# Antibody Fv replacements against a PaaI family thioesterase

The target is a PaaI family thioesterase from Actinomycetes: MTGTTSKVEQSLGPYVEHLGLQFEQVSPDRVIAGWSVRGDLLQPHGILHGGVHCAVVESVASVAADCWLGDRGMVVGVSNATDFFLPATAANGRLTSTALPVHRGATHQVWVVETVDAVGSLVARGQVRLQNLR

The starting Fv, numbered sequentially along each chain: VH: EVQLVQSGAEVKKPGESLKISCKGSGYTVTFREAHWVRQAPGQRLEWMGSIYISSGIPAYNQKFKDRFVFSLDTSVSTAYLQISSLKAEDTAVYYCAREDENLREYWGQGTTVTVSS VL: DIQMTQSPSSVSASVGDRVTITCSASQGKYVSINWYQQKPGKAPKLLIYHDDKLASGVPSRFSGSGSGTDFTLTISSLQPEDFATYYCQYVFYEPLTFGGGTKLEIK

In silico complex, binder last:
Amino acid sequence: MTGTTSKVEQSLGPYVEHLGLQFEQVSPDRVIAGWSVRGDLLQPHGILHGGVHCAVVESVASVAADCWLGDRGMVVGVSNATDFFLPATAANGRLTSTALPVHRGATHQVWVVETVDAVGSLVARGQVRLQNLR
Amino acid sequence: EVQLVQSGAEVKKPGESLKISCKGSGYTVTFREAHWVRQAPGQRLEWMGSIYISSGIPAYNQKFKDRFVFSLDTSVSTAYLQISSLKAEDTAVYYCAREDENLREYWGQGTTVTVSS
Amino acid sequence: DIQMTQSPSSVSASVGDRVTITCSASQGKYVSINWYQQKPGKAPKLLIYHDDKLASGVPSRFSGSGSGTDFTLTISSLQPEDFATYYCQYVFYEPLTFGGGTKLEIK
């Protein structure tokens, strides 16, 4: 349906737009985004900067938490713990980051985001705790 | 000219299965996603879900996450909807729709499915 | 899931009339809609996307407006080919819910 994913992408502001996230699914129970390693995302030794993984994990989890909470309030991230398992370069192809819920309560949420490469290898995994605000 | 052509009408009995195809032809643009939309006789349009072309990952409306399977064969530019354990309430017209990277939207002609006991 | 309520469910009008159709969302956060025209036995046709943007090849007599929860499709001067059923669709977060439709009939 025309413009759905581009509208979500635009609503997240210029930093998330710079990351190049393309949302493939946005639902209350799962969020999926694709993205790619680019030269301006690299750390000095030529692999993806670990901070980019953290930013992607934060962004995908925030979209998921906001989608689930809906009109009941707004969400803010309060903790992000992201592990990096494999170095990533453009050779890894399209990366896919998937958010799944761990806990969705009245006052806070916990989401896990896993990033895999084009062949399904786990590249990074983060857990985000978010506060629900009225 | 871009066209989405769906497989022909089906008449089925309860408990049977079917697979609807939706083939793109004349296409010179990259499609981002394929959607399936159902319309029972005299009823509103229902969004069934989508499948993202680059990843092949389906997303289902919760109402349709059981018995309905979306898939792709990108080598022949075709999306599929498989329905198992057909019920009388599955009687409807099933549409595929695709969005290209330039925000243009294309619809198949619809596939009429009749399930009668 | 977000609910989309269309009104009226049907309208009778004459060629040349100005017609308005409304669509209301059950929540006010992150709402964007498309409008579709469907003629009997045919696939839907996209008219308006992102609330107010005219789709390619659609006549300028069609326009969309609205924000928040309330959206309007307007046909400024009704033509014989405009008698059809019109649907709004929520298009921001999944599920992408359609409204109940508005049947536009000749008077």

All structures and binding outcomes here are computed predictions, not measurements.

Trial 1. Binding to the target after light-chain Phe92Tyr is predicted to improve. In CDR-L3, the phenylalanine packs against Lys7, Val8 and Ser11 of the target's N-terminal helix. Tyrosine keeps the packing on Lys7 and Val8 and forms a hydrogen bond to Ser11. Adding a polar group while keeping the ring probably suits this partly polar surface. Tyr92 enters the parent sequence, the best design so far and the basis for the next trial.

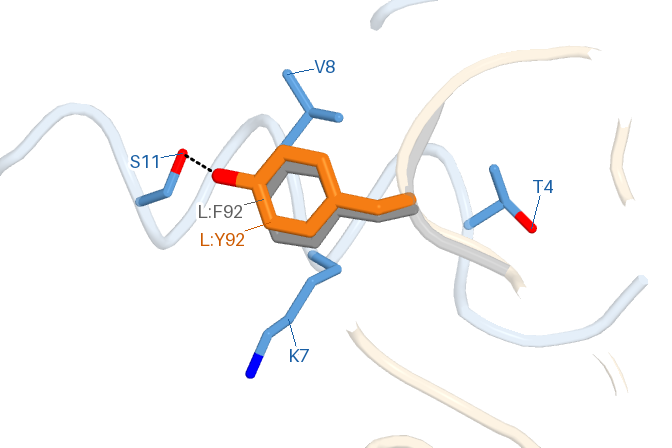
Light-chain Phe92Tyr beside target Thr4, Lys7, Val8 and Ser11, with the old side chain gray, the new one orange and target residues blue. In every panel, a dashed line is a polar contact in that particular model; a bond that most other predictions lack is treated as absent in the text.

Trial 2. For heavy-chain Arg32Glu, the prediction is a major setback. This CDR-H1 arginine forms a hydrogen bond to target Thr5 and a salt bridge with target Glu9. With glutamate, the complex cannot be modelled reliably. A likely cause is that the charge reversal turns attraction to Glu9 into repulsion. Arg32 stays.

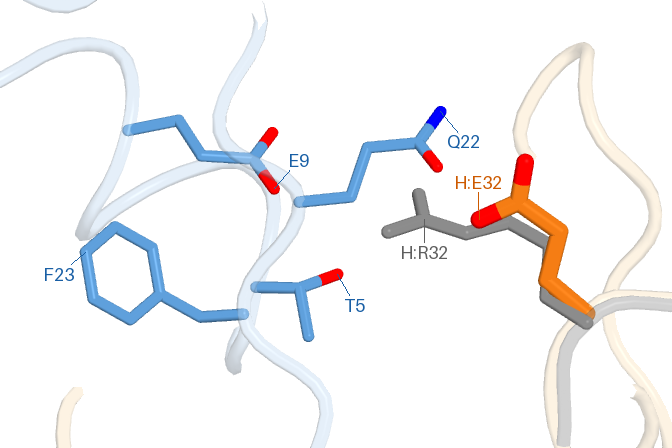
Heavy-chain Arg32Glu with target Thr5, Glu9, Gln22 and Phe23.

Trial 3. With light-chain Asp51Trp introduced, predicted affinity falls sharply. The CDR-L2 aspartate only grazes target Lys7, and the tryptophan variant has no dependable placement on the target. So faint a contact does not explain the loss, though a bulky ring might distort the loop or remove a helpful negative charge near the lysine. Asp51 is retained.

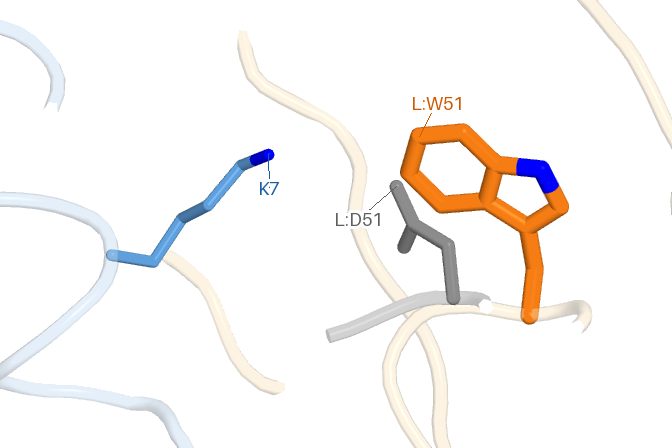
Light-chain Asp51Trp with target Lys7.

Trial 4. Heavy-chain Arg104His seems not to matter for predicted binding. The CDR-H3 arginine just brushes target Thr2, and histidine makes no consistent contact with the target. Neither side chain appears to contribute much, and the parent sequence is unchanged.

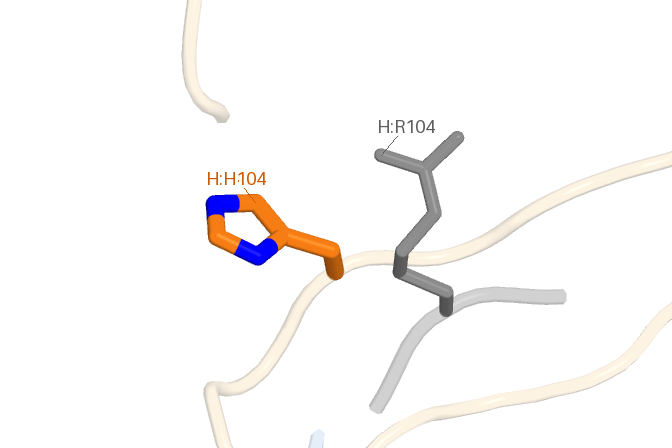
Heavy-chain Arg104His, with no target residue near enough to be drawn.

Trial 5. The binder with light-chain Asn34Tyr is expected to bind far less avidly than the parent sequence. Asn34, in CDR-L1, makes a hydrogen bond to the backbone of target Thr2, where the target's N-terminus reaches between the two antibody chains. With tyrosine, the binding arrangement becomes uncertain. The ring probably cannot reproduce the short amide's bond and may crowd the space the terminus needs. Asn34 stays.

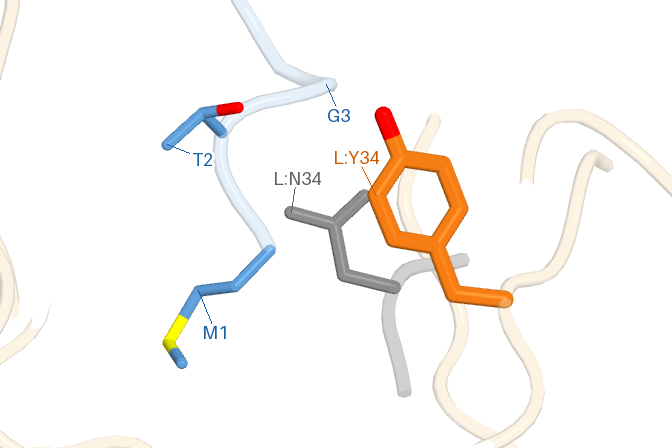
Light-chain Asn34Tyr with target Met1, Thr2 and Gly3.

Trial 6. Predicted binding after light-chain Tyr49Lys is greatly reduced. This framework tyrosine packs against target Thr2, and the lysine variant yields no trustworthy complex. A flexible, charged side chain is plausibly a poor substitute for the flat surface on which the threonine rests. The parent sequence keeps Tyr49.

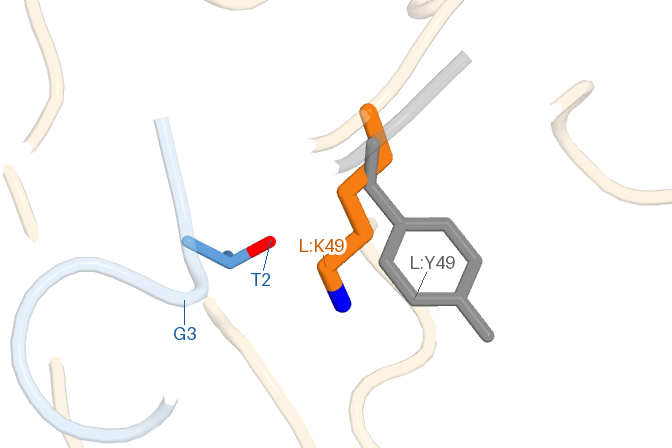
Light-chain Tyr49Lys with target Thr2 and Gly3.

Trial 7. Light-chain Gln27Asn amounts to a predicted setback. The CDR-L1 glutamine packs against Asp71 in a target loop, and asparagine keeps that contact and adds a hydrogen bond to it. Light-chain Tyr93 also gains a bond to target Asp66, but light-chain Glu94 loses its backbone-to-backbone bond with target Val26. The shorter side chain may shift the binder at the expense of that pairing. Gln27 is retained.

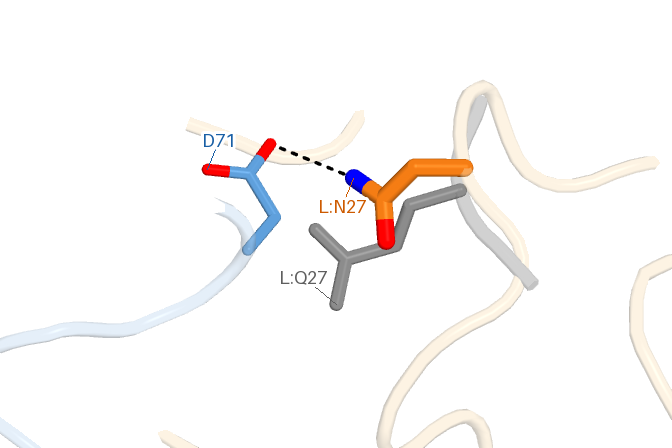
Light-chain Gln27Asn with target Asp71, the old binder overlaid on the new pose.

Trial 8. With heavy-chain Tyr52Pro introduced, predicted affinity rises. Both residues pack against Glu24 on a target strand, so the differences lie around this CDR-H2 position. Heavy-chain Arg32 gains a hydrogen bond to the backbone of target Phe23, and heavy-chain Ser54 gains one to Glu24. The compact proline may let these neighbors settle against the strand in this setting. Pro52 joins the parent sequence.

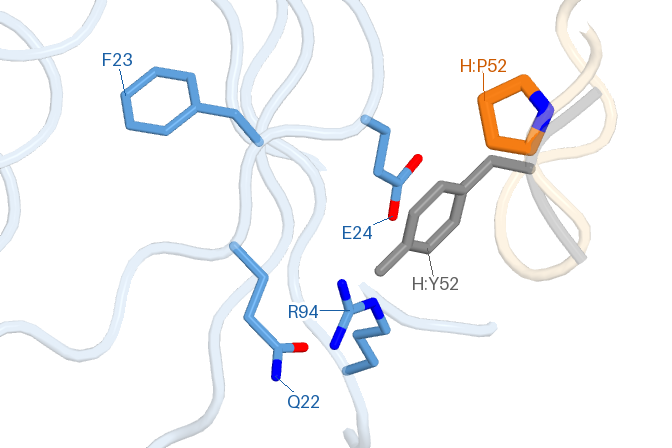
Heavy-chain Tyr52Pro with target Gln22, Phe23, Glu24 and Arg94.

Trial 9. Heavy-chain Glu33His seems to help predicted binding a great deal. The CDR-H1 glutamate makes only glancing contact with target Met1, Thr5 and Glu24, whereas histidine packs on Thr5 and hydrogen-bonds to the Glu24 backbone. It thus links helix and strand, and probably also relieves repulsion between two glutamates. Nearby, heavy-chain Glu105 and light-chain Tyr36 gain bonds to the Met1 backbone, while heavy-chain His35 and Glu99 lose theirs to the target's N-terminal backbone. His33 is carried forward.

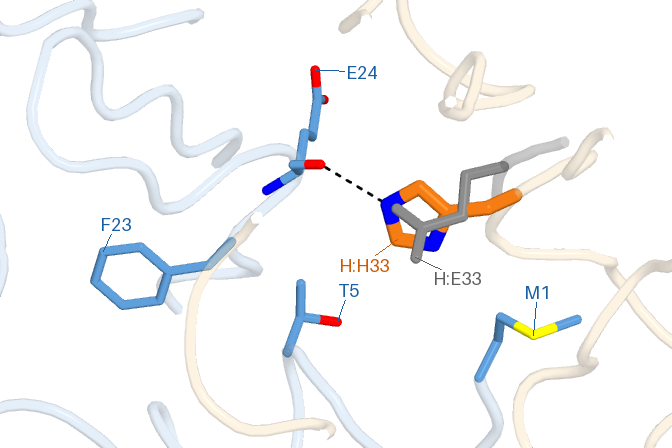
Heavy-chain Glu33His with target Met1, Thr5, Phe23 and Glu24.

Trial 10. The binder with heavy-chain Leu103Glu is expected to bind about as avidly as the parent sequence. Glutamate preserves this CDR-H3 leucine's packing on target Thr2 and adds a hydrogen bond to target Ser6. Bonds to the target Met1 backbone pass from heavy-chain Glu105 and light-chain Tyr36 to heavy-chain His35 and Glu99. This looks like an even exchange, and the new bond may only repay the cost of taking a carboxylate out of water. Leu103 stays.

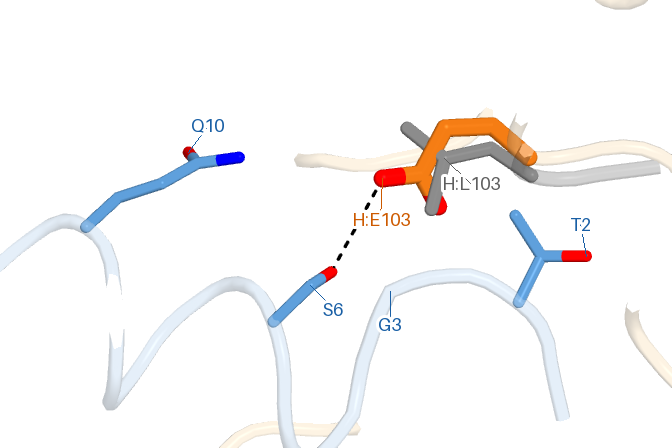
Heavy-chain Leu103Glu with target Thr2, Gly3, Ser6 and Gln10.

Trial 11. Binding after light-chain Tyr30Arg/Tyr92Asn/Glu94Gly is predicted to be much weaker. In CDR-L1, Arg30 forms a salt bridge with target Asp66, but gives up the tyrosine's packing on Asp66 and Gly70. Asn92 only skims target Thr4 and Val8, where the ring had engaged Lys7, Val8 and Ser11. Gly94 loses the hydrogen bonds to target Gln25 and Val26 and the packing on Ser27. The combined loss of contact probably outweighs the new charge pairing, although no single replacement can be blamed. None is kept.

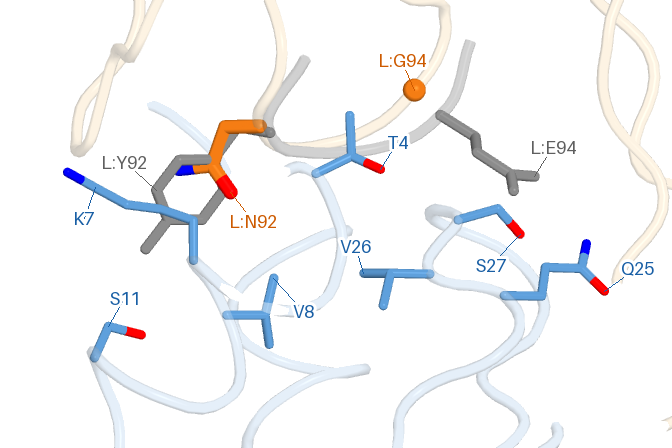
Light-chain Glu94Gly and Tyr92Asn with target Thr4, Lys7, Val8, Ser11, Gln25, Val26 and Ser27.

Trial 12. For heavy-chain Pro52Tyr/Ser54Glu/Glu105Asp, the prediction is an improvement. The restored Tyr52 still packs on target Glu24. Glu54 trades the serine's hydrogen bond to Glu24 for a salt bridge with target Arg94. In CDR-H3, the shorter Asp105 keeps the bonds to the backbone of target Met1 and Thr2, and packs on Met1 instead of Thr2. Heavy-chain His35 and Glu99 gain contacts with target Thr4, while light-chain Val91 loses its bond to it. The salt bridge is a plausible contributor, but the three effects cannot be separated. All three replacements enter the parent sequence.

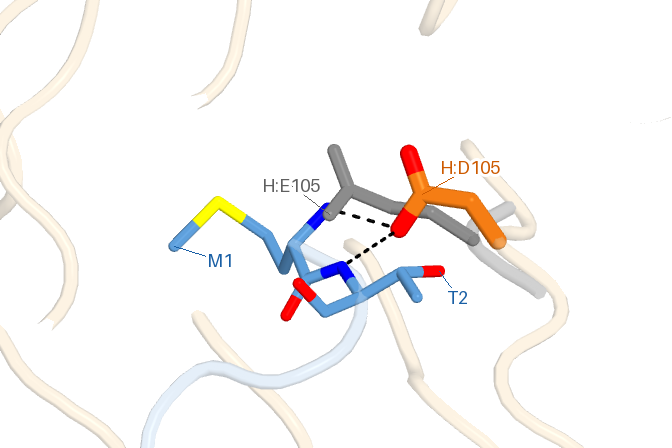
Heavy-chain Glu105Asp with target Met1 and Thr2.

Trial 13. With light-chain Tyr92Glu introduced, predicted affinity falls. At this stage the tyrosine packs on target Lys7 and Val8. Glutamate instead packs on Thr5 and Lys7 and hydrogen-bonds to the target backbone from Ser6 to Val8. Meanwhile, heavy-chain Arg32 loses its salt bridge with target Glu9, and heavy-chain His33 and His35 lose their packing on target Thr5 and Thr4. The new bonds may come at the price of displacing the helix from the heavy chain. Tyr92 is retained.

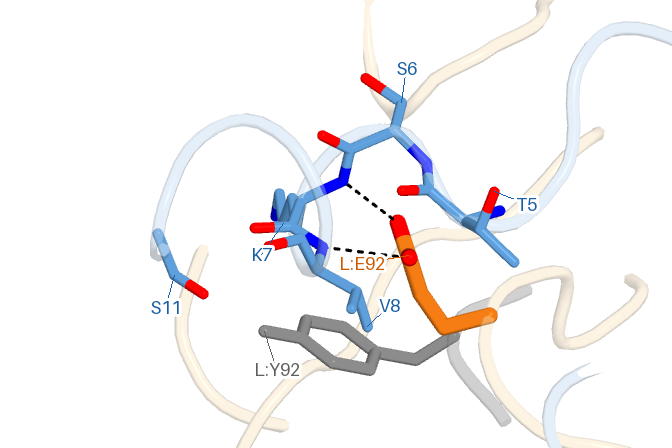
Light-chain Tyr92Glu with target Thr5, Ser6, Lys7, Val8 and Ser11.

Trial 14. Heavy-chain His35Leu seems to hurt predicted binding. The CDR-H1 histidine packs against target Met1 and Thr4, while leucine contacts Thr2 instead. Light-chain Asn34 gains a bond to the Met1 backbone, but heavy-chain Glu99 and Pro58 lose their bonds to target Thr4 and Arg30, and heavy-chain His33 no longer packs on target Glu24. The flat, polar ring probably helps seat the N-terminus in a way leucine cannot. His35 stays.

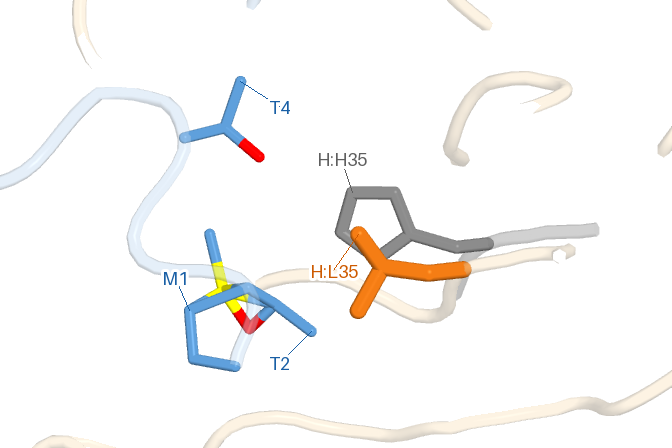
Heavy-chain His35Leu with target Met1, Thr2 and Thr4.

Trial 15. The binder with heavy-chain Arg32His/Tyr52Pro/Leu103Phe is expected to bind far less avidly than the parent sequence. His32 holds none of the arginine's bonds to target Thr5, Glu9 and Phe23. Pro52 still packs on target Glu24, and Phe103 spreads over target Thr2, Gly3 and Ser6 but lacks the leucine's backbone bond to Thr2. The salt bridge between heavy-chain Glu54 and target Arg94 also disappears. Trial 2 makes the loss of Arg32 a likely contributor, though it is not isolated here. None of the replacements is kept.

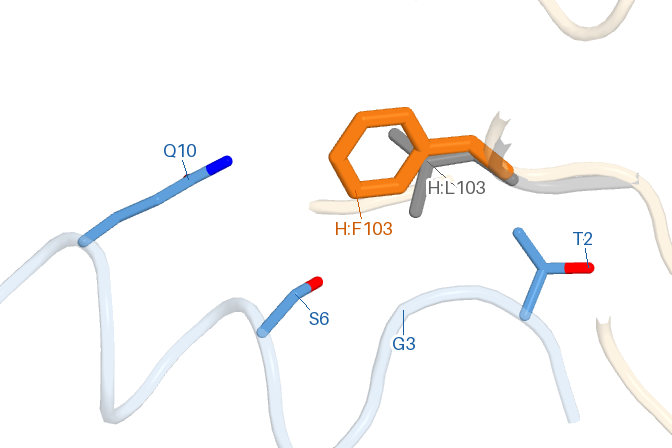
Heavy-chain Leu103Phe with target Thr2, Gly3, Ser6 and Gln10.

The best design overall comes from trial 12. It carries heavy-chain Glu33His/Ser54Glu/Glu105Asp and light-chain Phe92Tyr, and is predicted to bind far better than the starting Fv, with a confidently modelled interface.

Final sequence: VH: EVQLVQSGAEVKKPGESLKISCKGSGYTVTFRHAHWVRQAPGQRLEWMGSIYIESGIPAYNQKFKDRFVFSLDTSVSTAYLQISSLKAEDTAVYYCAREDENLRDYWGQGTTVTVSS VL: DIQMTQSPSSVSASVGDRVTITCSASQGKYVSINWYQQKPGKAPKLLIYHDDKLASGVPSRFSGSGSGTDFTLTISSLQPEDFATYYCQYVYYEPLTFGGGTKLEIK

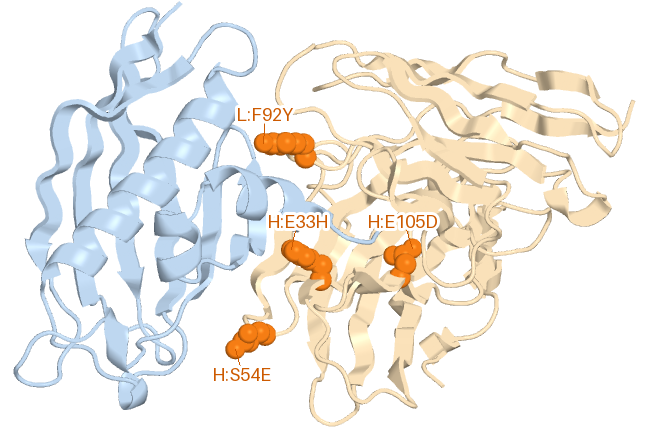
The whole final complex, with the target pale blue, the binder pale orange and side chains that differ from the start as orange spheres.

The predictions favor a binder that cradles the target's N-terminus between its chains. This calls for a small polar residue at light-chain 34, an aromatic surface at light-chain 49 and histidine at heavy-chain 35, with an acid at heavy-chain 105 bonding to the target backbone. Along the target's first helix, they favor arginine at heavy-chain 32 opposite Glu9, tyrosine at light-chain 92 against Lys7 and Val8, and histidine at heavy-chain 33 linking Thr5 to the strand at Glu24.

With less direct support, they favor light-chain Tyr30 at target Asp66, light-chain Glu94 along target Gln25 to Ser27, and heavy-chain Glu54 facing target Arg94. Heavy-chain 103 and 104 tolerate the single replacements tried, and either tyrosine or proline can serve at heavy-chain 52, depending on the surrounding residues.

The predictions argue against acids at heavy-chain 32 or 33 and light-chain 92, large rings at light-chain 34 or 51, and lysine at light-chain 49. They also discourage adding a local hydrogen bond, as with light-chain Asn27 or Glu92, when established contacts elsewhere are lost in exchange.